Researcher: This site on the ATP synthase epsilon chain from Actinomycetota is mostly strands, with hydrophobic side chains lying among acidic and polar ones. A binder has to cover the greasy parts without stranding charges away from water. Ours is a nanobody, numbered sequentially rather than by an antibody scheme.

Target: MAAAPMHIEVVSAESHVLSADVTEVYARSVEGEIGILAGHQPAVIALDIAPVRVVLADGTSQRIAVHRGTLFVDQEGQVILLADIAELESEIDPERARKKRADLEQRLEQGEDELLRASLAKQNVRLQVVDDAPTADA

Starting nanobody: QVQLQESGGGLVQAGGSLRLSCAASGTISNILLYGWYRQAPGKEREFVATIFKNGLIFYADSVKGRFTISRDNAKNTVYLQMNSLKPEDTAVYYCAVVVYGSGPRLYWGQGTQVTVSS

Modelled complex:
Amino acid sequence: MAAAPMHIEVVSAESHVLSADVTEVYARSVEGEIGILAGHQPAVIALDIAPVRVVLADGTSQRIAVHRGTLFVDQEGQVILLADIAELESEIDPERARKKRADLEQRLEQGEDELLRASLAKQNVRLQVVDDAPTADA
Amino acid sequence: QVQLQESGGGLVQAGGSLRLSCAASGTISNILLYGWYRQAPGKEREFVATIFKNGLIFYADSVKGRFTISRDNAKNTVYLQMNSLKPEDTAVYYCAVVVYGSGPRLYWGQGTQVTVSS
């Protein structure tokens, strides 16, 4: 008998970001990368600032820029991701993220600043989600 | 909409105990989880404890064995019993609730200050 699919709810303080039946969840914890499949042991996982990728029940994939949060997995396949900020790939403007990253990198050359580094990490995860790495000079 | 009201915070000596309460009111149809988070000055909000609709409980490693989460479903209330308090536990403690209404929503309380003196 096949295991029931998992169900994920991705929720930030400002909005409900995603509710979907999924077969796989991939995330980066503060201790390393983790994959959640059906039948995973119950867990609480502190997330880093990194992409989360989910595979939907229909086989398509979605990527989510996550800015620190907590991932909960229960024994019944319910997955809940509570994040400070979570953005779907489709909600991210790559040009704006590149401009913000360039500005933040320039400002950090003027001096170390923890808030600027946090803002830069935010732009980096946005760009990782949309696969918008800097183009090689060529 | 849902309103959350925390209570029970205060000043306590190291080694002491406090019990936090958070009552949820408003349009409440289906609570997925209750949680407690905390935020110390200059730090990011961090997970403390959660209890799922099905009764599954998680704790942060830093509070395991000292803190106990519980709930009263009839009163839509979650509790945090905090024993063996340390100065490191000093923070504003926030109640969090995820509720299904027209879709899942995360609600936060205003927070209650817990101060543990050495």

Modeller: Every structure and outcome here is computed rather than measured. Each variant is compared with the baseline, the best design so far.

Researcher: Does Tyr59→Gly, in the binder's CDR2, strengthen predicted binding?

Modeller: No, predicted binding stays about the same, so Tyr59 remains. It only grazes target Val44, and glycine makes no lasting contact. Binder Leu32 also loses its packing against target Ile80, apparently at little cost.

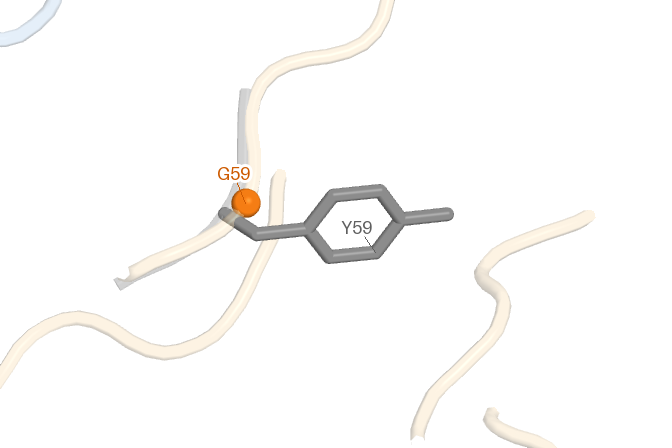
Tyr59→Gly, with the old side chain gray and the new residue orange; target residues, blue in close-ups, are too distant to appear. These views use one predicted model apiece and draw its polar contacts as dashes; only those that persist from model to model count as bonds in the text.

Researcher: Would Pro104→Ala, in CDR3, leave modelled binding any different?

Modeller: Yes, it is modelled as stronger, and Ala104 enters the baseline. Proline rests against target Glu9 and His16, while alanine keeps only Glu9. The contacts don't explain the gain, though removing proline's ring may let the backbone settle more favorably.

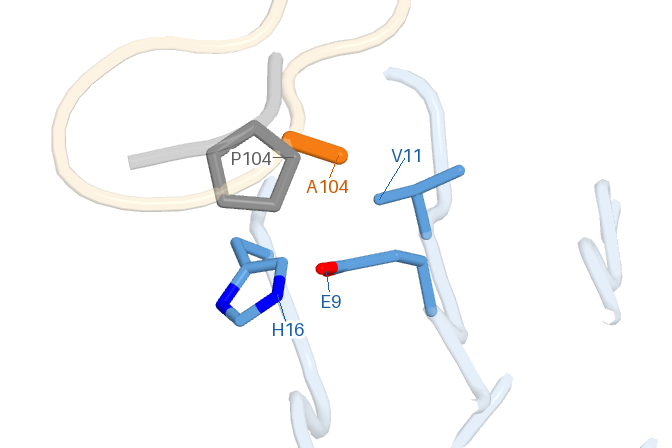
Pro104→Ala beside target Glu9, Val11 and His16.

Researcher: If CDR3 carried Leu106→Ile, would predicted binding get stronger?

Modeller: No, it is predicted to weaken instead, so Leu106 stays. Leucine lies against target Val11, Ser12, Ala13 and Leu82, whereas isoleucine holds only Val11 and Leu82. Branching next to the backbone may make it harder to fit closely along this stretch.

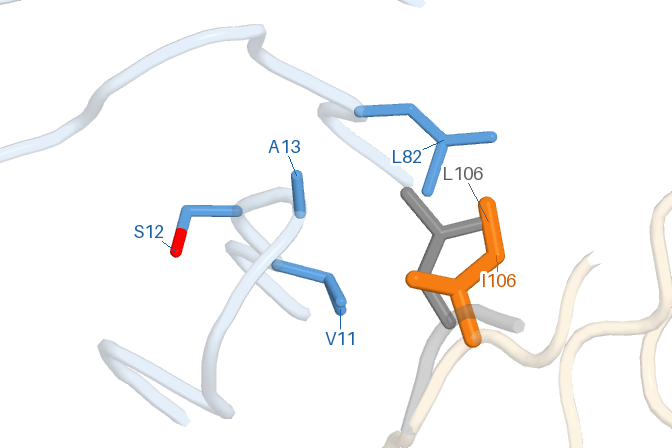
Leu106→Ile with target Val11, Ser12, Ala13 and Leu82.

Researcher: Is binding expected to get worse or better with Phe58→Val/Arg105→Lys, in CDR2 and CDR3 respectively?

Modeller: Much worse, by the prediction, and neither is kept. Binder Phe58 spans target Pro42, Ala43, Val44 and Phe72, but valine reaches only Val44. At binder position 105, either side chain just brushes target Val11. Elsewhere, binder Trp108 picks up target Ala13, and binder Leu56 loses target Asp74. Uncovering the hydrophobic patch is the likelier cause, though the pairing leaves that open.

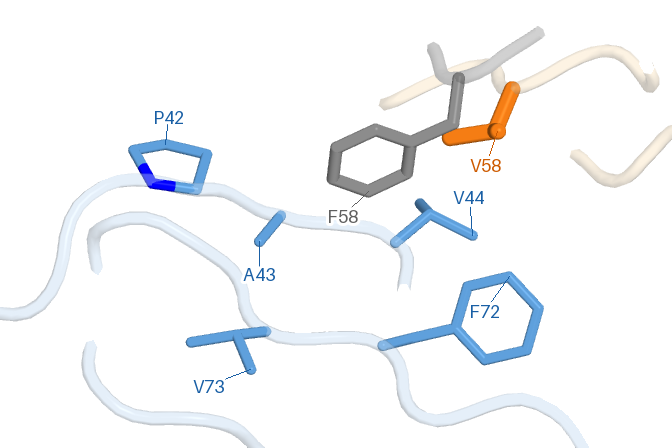
Phe58→Val with target Pro42, Ala43, Val44 and Phe72.

Researcher: Does Leu32→Phe/Asn54→Ile, in CDR1 and CDR2, strengthen modelled binding?

Modeller: No, modelled binding gets far weaker, and the baseline stands. There, binder Leu32 touches target Ile80, and binder Asn54 hydrogen-bonds to target Asp74. The variant cannot be placed reliably, so its contacts are unknown. The ring might crowd Ile80, or isoleucine might sit poorly beside a carboxylate, but neither mutation can be singled out.

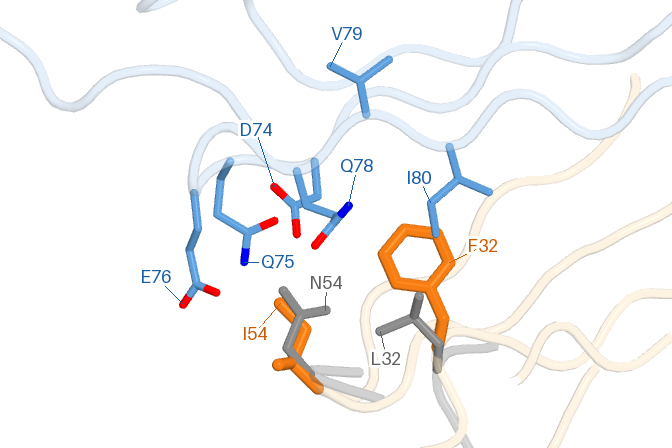
Leu32→Phe/Asn54→Ile laid onto the baseline's pose, near target Asp74, Gln75 and Ile80.

Researcher: Would Leu32→Val on its own make any difference to predicted binding?

Modeller: Essentially none is predicted, and Leu32 is retained. The shorter valine only skims target Ile80, where leucine packs against it. That suggests this particular contact contributes little.

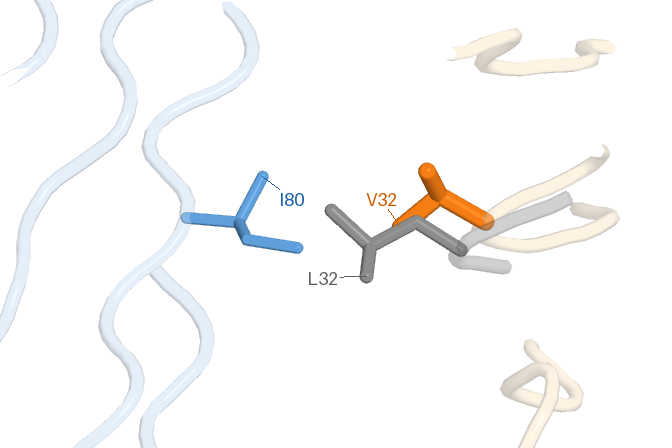
Leu32→Val beside target Ile80.

Researcher: If CDR2 carried Asn54→Glu/Phe58→Tyr, would binding be expected to strengthen?

Modeller: No, it is expected to weaken, so both are dropped. Tyrosine preserves the packing of Phe58 and adds hydrogen bonds to the backbone of target Ala43 and Val73. Glutamate loses asparagine's bond to target Asp74 and finds no stable partner. A negative charge near Asp74 may be unfavorable, or burying the tyrosine hydroxyl may cost more than its bonds return.

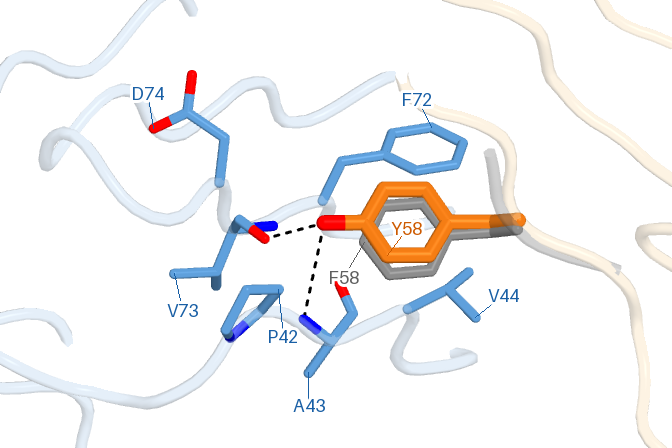
Phe58→Tyr with target Pro42, Ala43, Val44, Phe72 and Val73.

Researcher: Does predicted binding get worse or better with Phe58→Met?

Modeller: Better, by the prediction, and Met58 joins the baseline. It still covers target Pro42, Ala43 and Val44 but gives up Phe72. Other contacts shift: binder Leu33 gains target Phe72 and binder Tyr37 gains target Leu82, while binder Phe47 leaves target Thr70 and binder Phe52 leaves target Ile80. A long, flexible hydrophobic chain may cover the patch while letting the rest of the interface seat better.

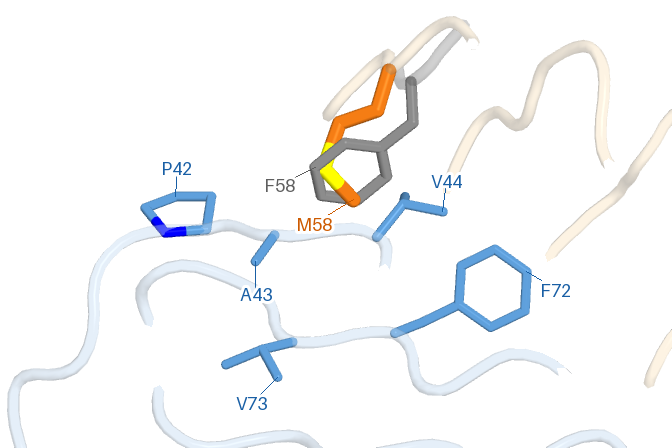
Phe58→Met with target Pro42, Ala43, Val44 and Phe72.

Researcher: Does Leu33→Glu/Leu56→Ile, in CDR1 and CDR2, strengthen computed binding?

Modeller: No, computed binding gets much weaker, and both leucines stay. Binder Leu33 sits on target Phe72 and Ile80, and binder Leu56 on target Pro42 and Asp74. No trustworthy arrangement emerges for the variant. Pressing a carboxylate against hydrophobic side chains is plausibly costly, although the isoleucine could contribute too.

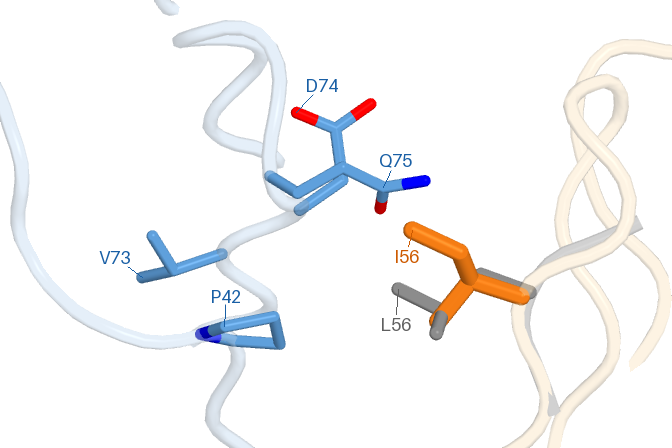
Leu56→Ile laid onto the baseline's pose, with target Pro42, Val73, Asp74 and Gln75.

Researcher: Would Arg105→Tyr, in CDR3, change modelled binding?

Modeller: No, it is modelled as much the same, so Arg105 remains. Arginine lightly touches target Val11 and His16. Tyrosine packs against His16, but binder Leu106 loses target Ala13, so small effects may cancel.

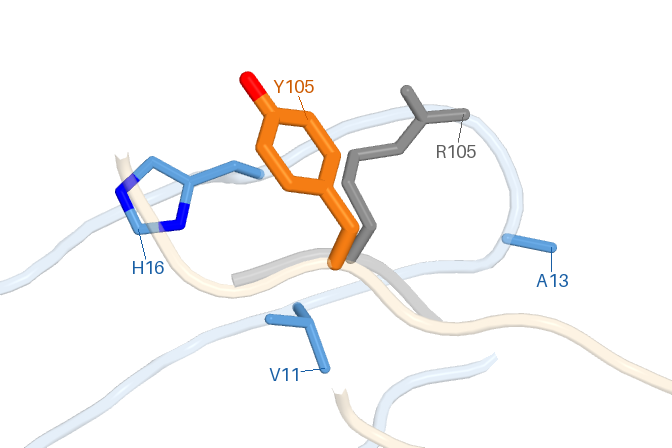
Arg105→Tyr with target Val11, Ala13 and His16.

Researcher: If CDR1 carried Leu33→Val, would predicted binding get stronger?

Modeller: No, it is predicted to weaken sharply, and Leu33 is kept. Leucine reaches target Phe72 and Ile80, while valine makes no persistent contact, and binder Tyr37 loses target Leu82 as well. Being hydrophobic seems insufficient here without the length to reach the surface.

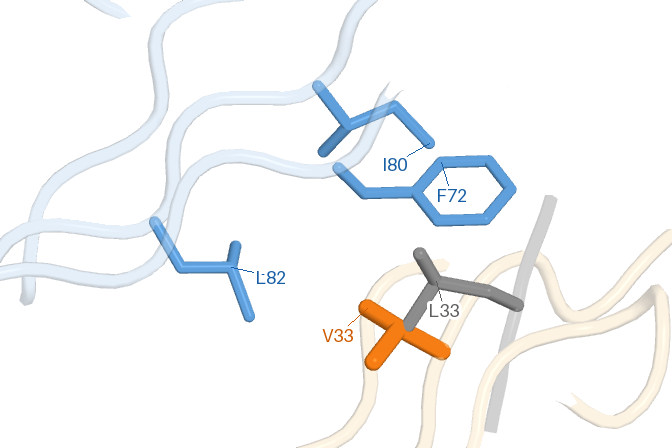
Leu33→Val with target Phe72, Ile80 and Leu82.

Researcher: Is binding expected to be worse or better with Asn54→Ser/Leu106→Ala, in CDR2 and CDR3?

Modeller: Better is the prediction, and both enter the baseline. Serine gives up the hydrogen bond to target Asp74 with no steady replacement. Alanine sheds leucine's packing on target Val11, Ser12, Ala13 and Leu82, but its backbone hydrogen-bonds to that of target Glu14. Binder Ala104 gains a backbone hydrogen bond to target Glu9, binder Phe52 gains target Val73, and binder Leu56 loses target Asp74.

A small side chain may let CDR3 approach closely enough for backbone bonding, whereas isoleucine loses packing without that compensation. Still, the credit belongs to the pair, since neither mutation appears alone.

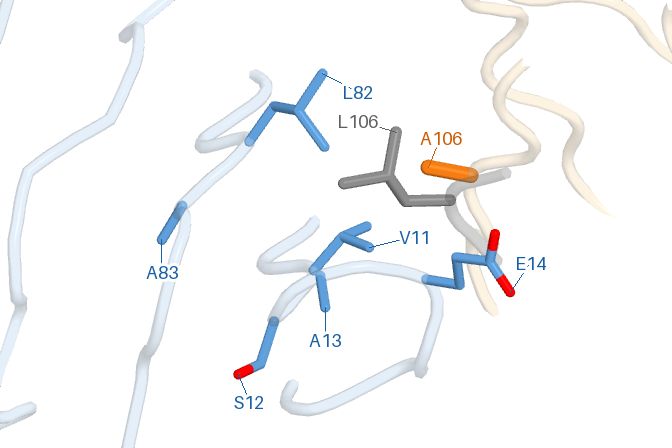
Leu106→Ala with target Val11, Ser12, Ala13, Glu14 and Leu82.

Researcher: Does Tyr100→Leu, in CDR3, strengthen predicted binding?

Modeller: No, predicted binding is about level, so Tyr100 stays. Both side chains lie against target Glu9, suggesting that this contact needs neither the ring nor its hydroxyl.

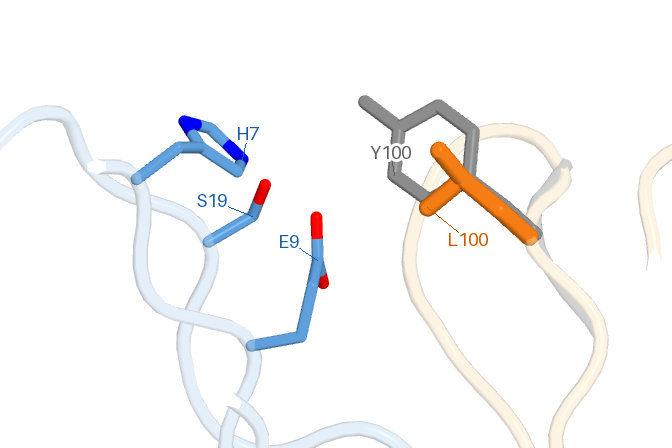
Tyr100→Leu with target His7, Glu9 and Ser19.

Researcher: Would Ser54→Thr, in CDR2, leave computed binding any different?

Modeller: No, computed binding is essentially unchanged, and Ser54 remains. Serine has no consistent partner, while threonine hydrogen-bonds to target Gln75 and packs against Gln75 and Glu76. These polar contacts may merely replace equally good ones with water.

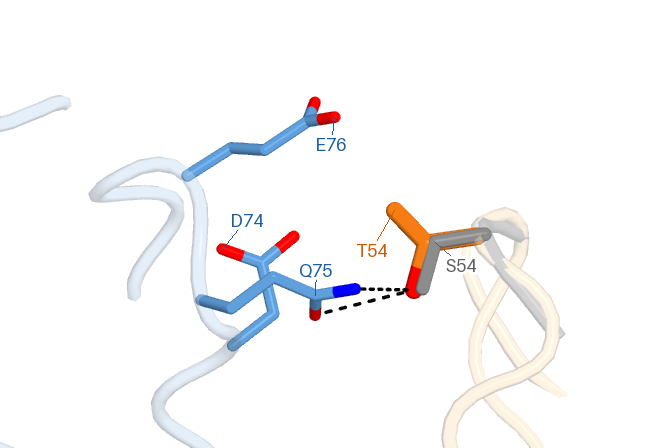
Ser54→Thr with target Asp74, Gln75 and Glu76.

Researcher: If CDR2 carried Thr50→Lys, would modelled binding get stronger?

Modeller: No, it is modelled as far weaker, so Thr50 is retained. Threonine nestles against target Phe72, and with lysine the binder has no dependable placement. A long, charged chain probably finds neither room nor a partner beside that ring.

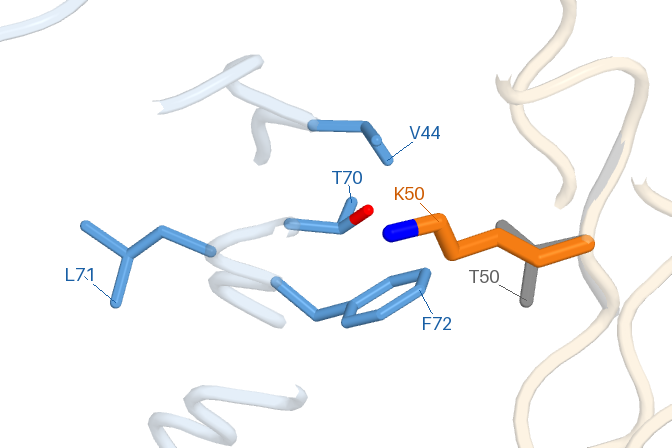
Thr50→Lys laid onto the baseline's pose, with target Val44, Thr70, Leu71 and Phe72.

Researcher: Which design comes out best overall?

Modeller: The one carrying Asn54→Ser/Phe58→Met/Pro104→Ala/Leu106→Ala. It is predicted to bind far better than the starting nanobody, with a confidently modelled interface.

Final nanobody: QVQLQESGGGLVQAGGSLRLSCAASGTISNILLYGWYRQAPGKEREFVATIFKSGLIMYADSVKGRFTISRDNAKNTVYLQMNSLKPEDTAVYYCAVVVYGSGARAYWGQGTQVTVSS

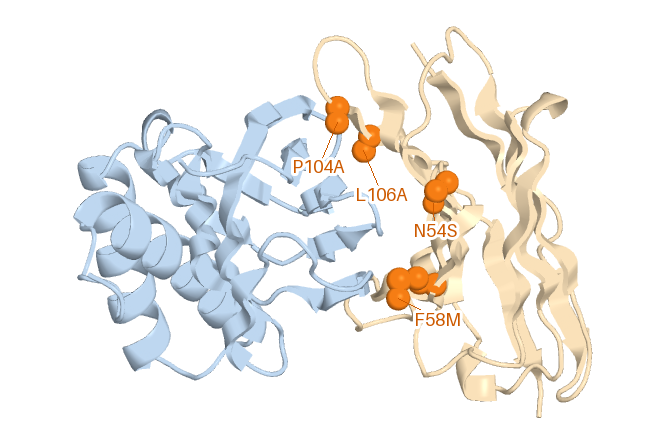
The whole final complex, with the target pale blue, the binder pale orange and the side chains that differ from the start as orange spheres.

Researcher: What does this target want from a binder?

Modeller: The predictions favor well-fitted hydrophobic cover. That means leucine's reach at binder position 33, over target Phe72 and Ile80, and flexible methionine at 58, over target Pro42, Ala43 and Val44. At binder position 50, compact, uncharged threonine suits target Phe72. Binder Phe47 and Phe52 also meet that ring, while binder Tyr37 hydrogen-bonds to target Thr70, Trp108 rests on target Leu82, and Arg45 forms a salt bridge with target Asp84, though no variant tests these directly.

In CDR3, the predictions favor alanine at 104 and, together with serine at 54 in CDR2, alanine at 106, an arrangement with backbone hydrogen bonds to target Glu9 and Glu14. Binder positions 32, 54, 59, 100 and 105 each tolerate a substitution without benefit.

They disfavor valine at binder position 33, isoleucine at 106 and lysine at 50. Less certainly, because the evidence comes from paired mutations, they argue against glutamate at 33 or 54 and valine at 58. Extra side-chain hydrogen bonds are no guarantee of a predicted gain on this surface.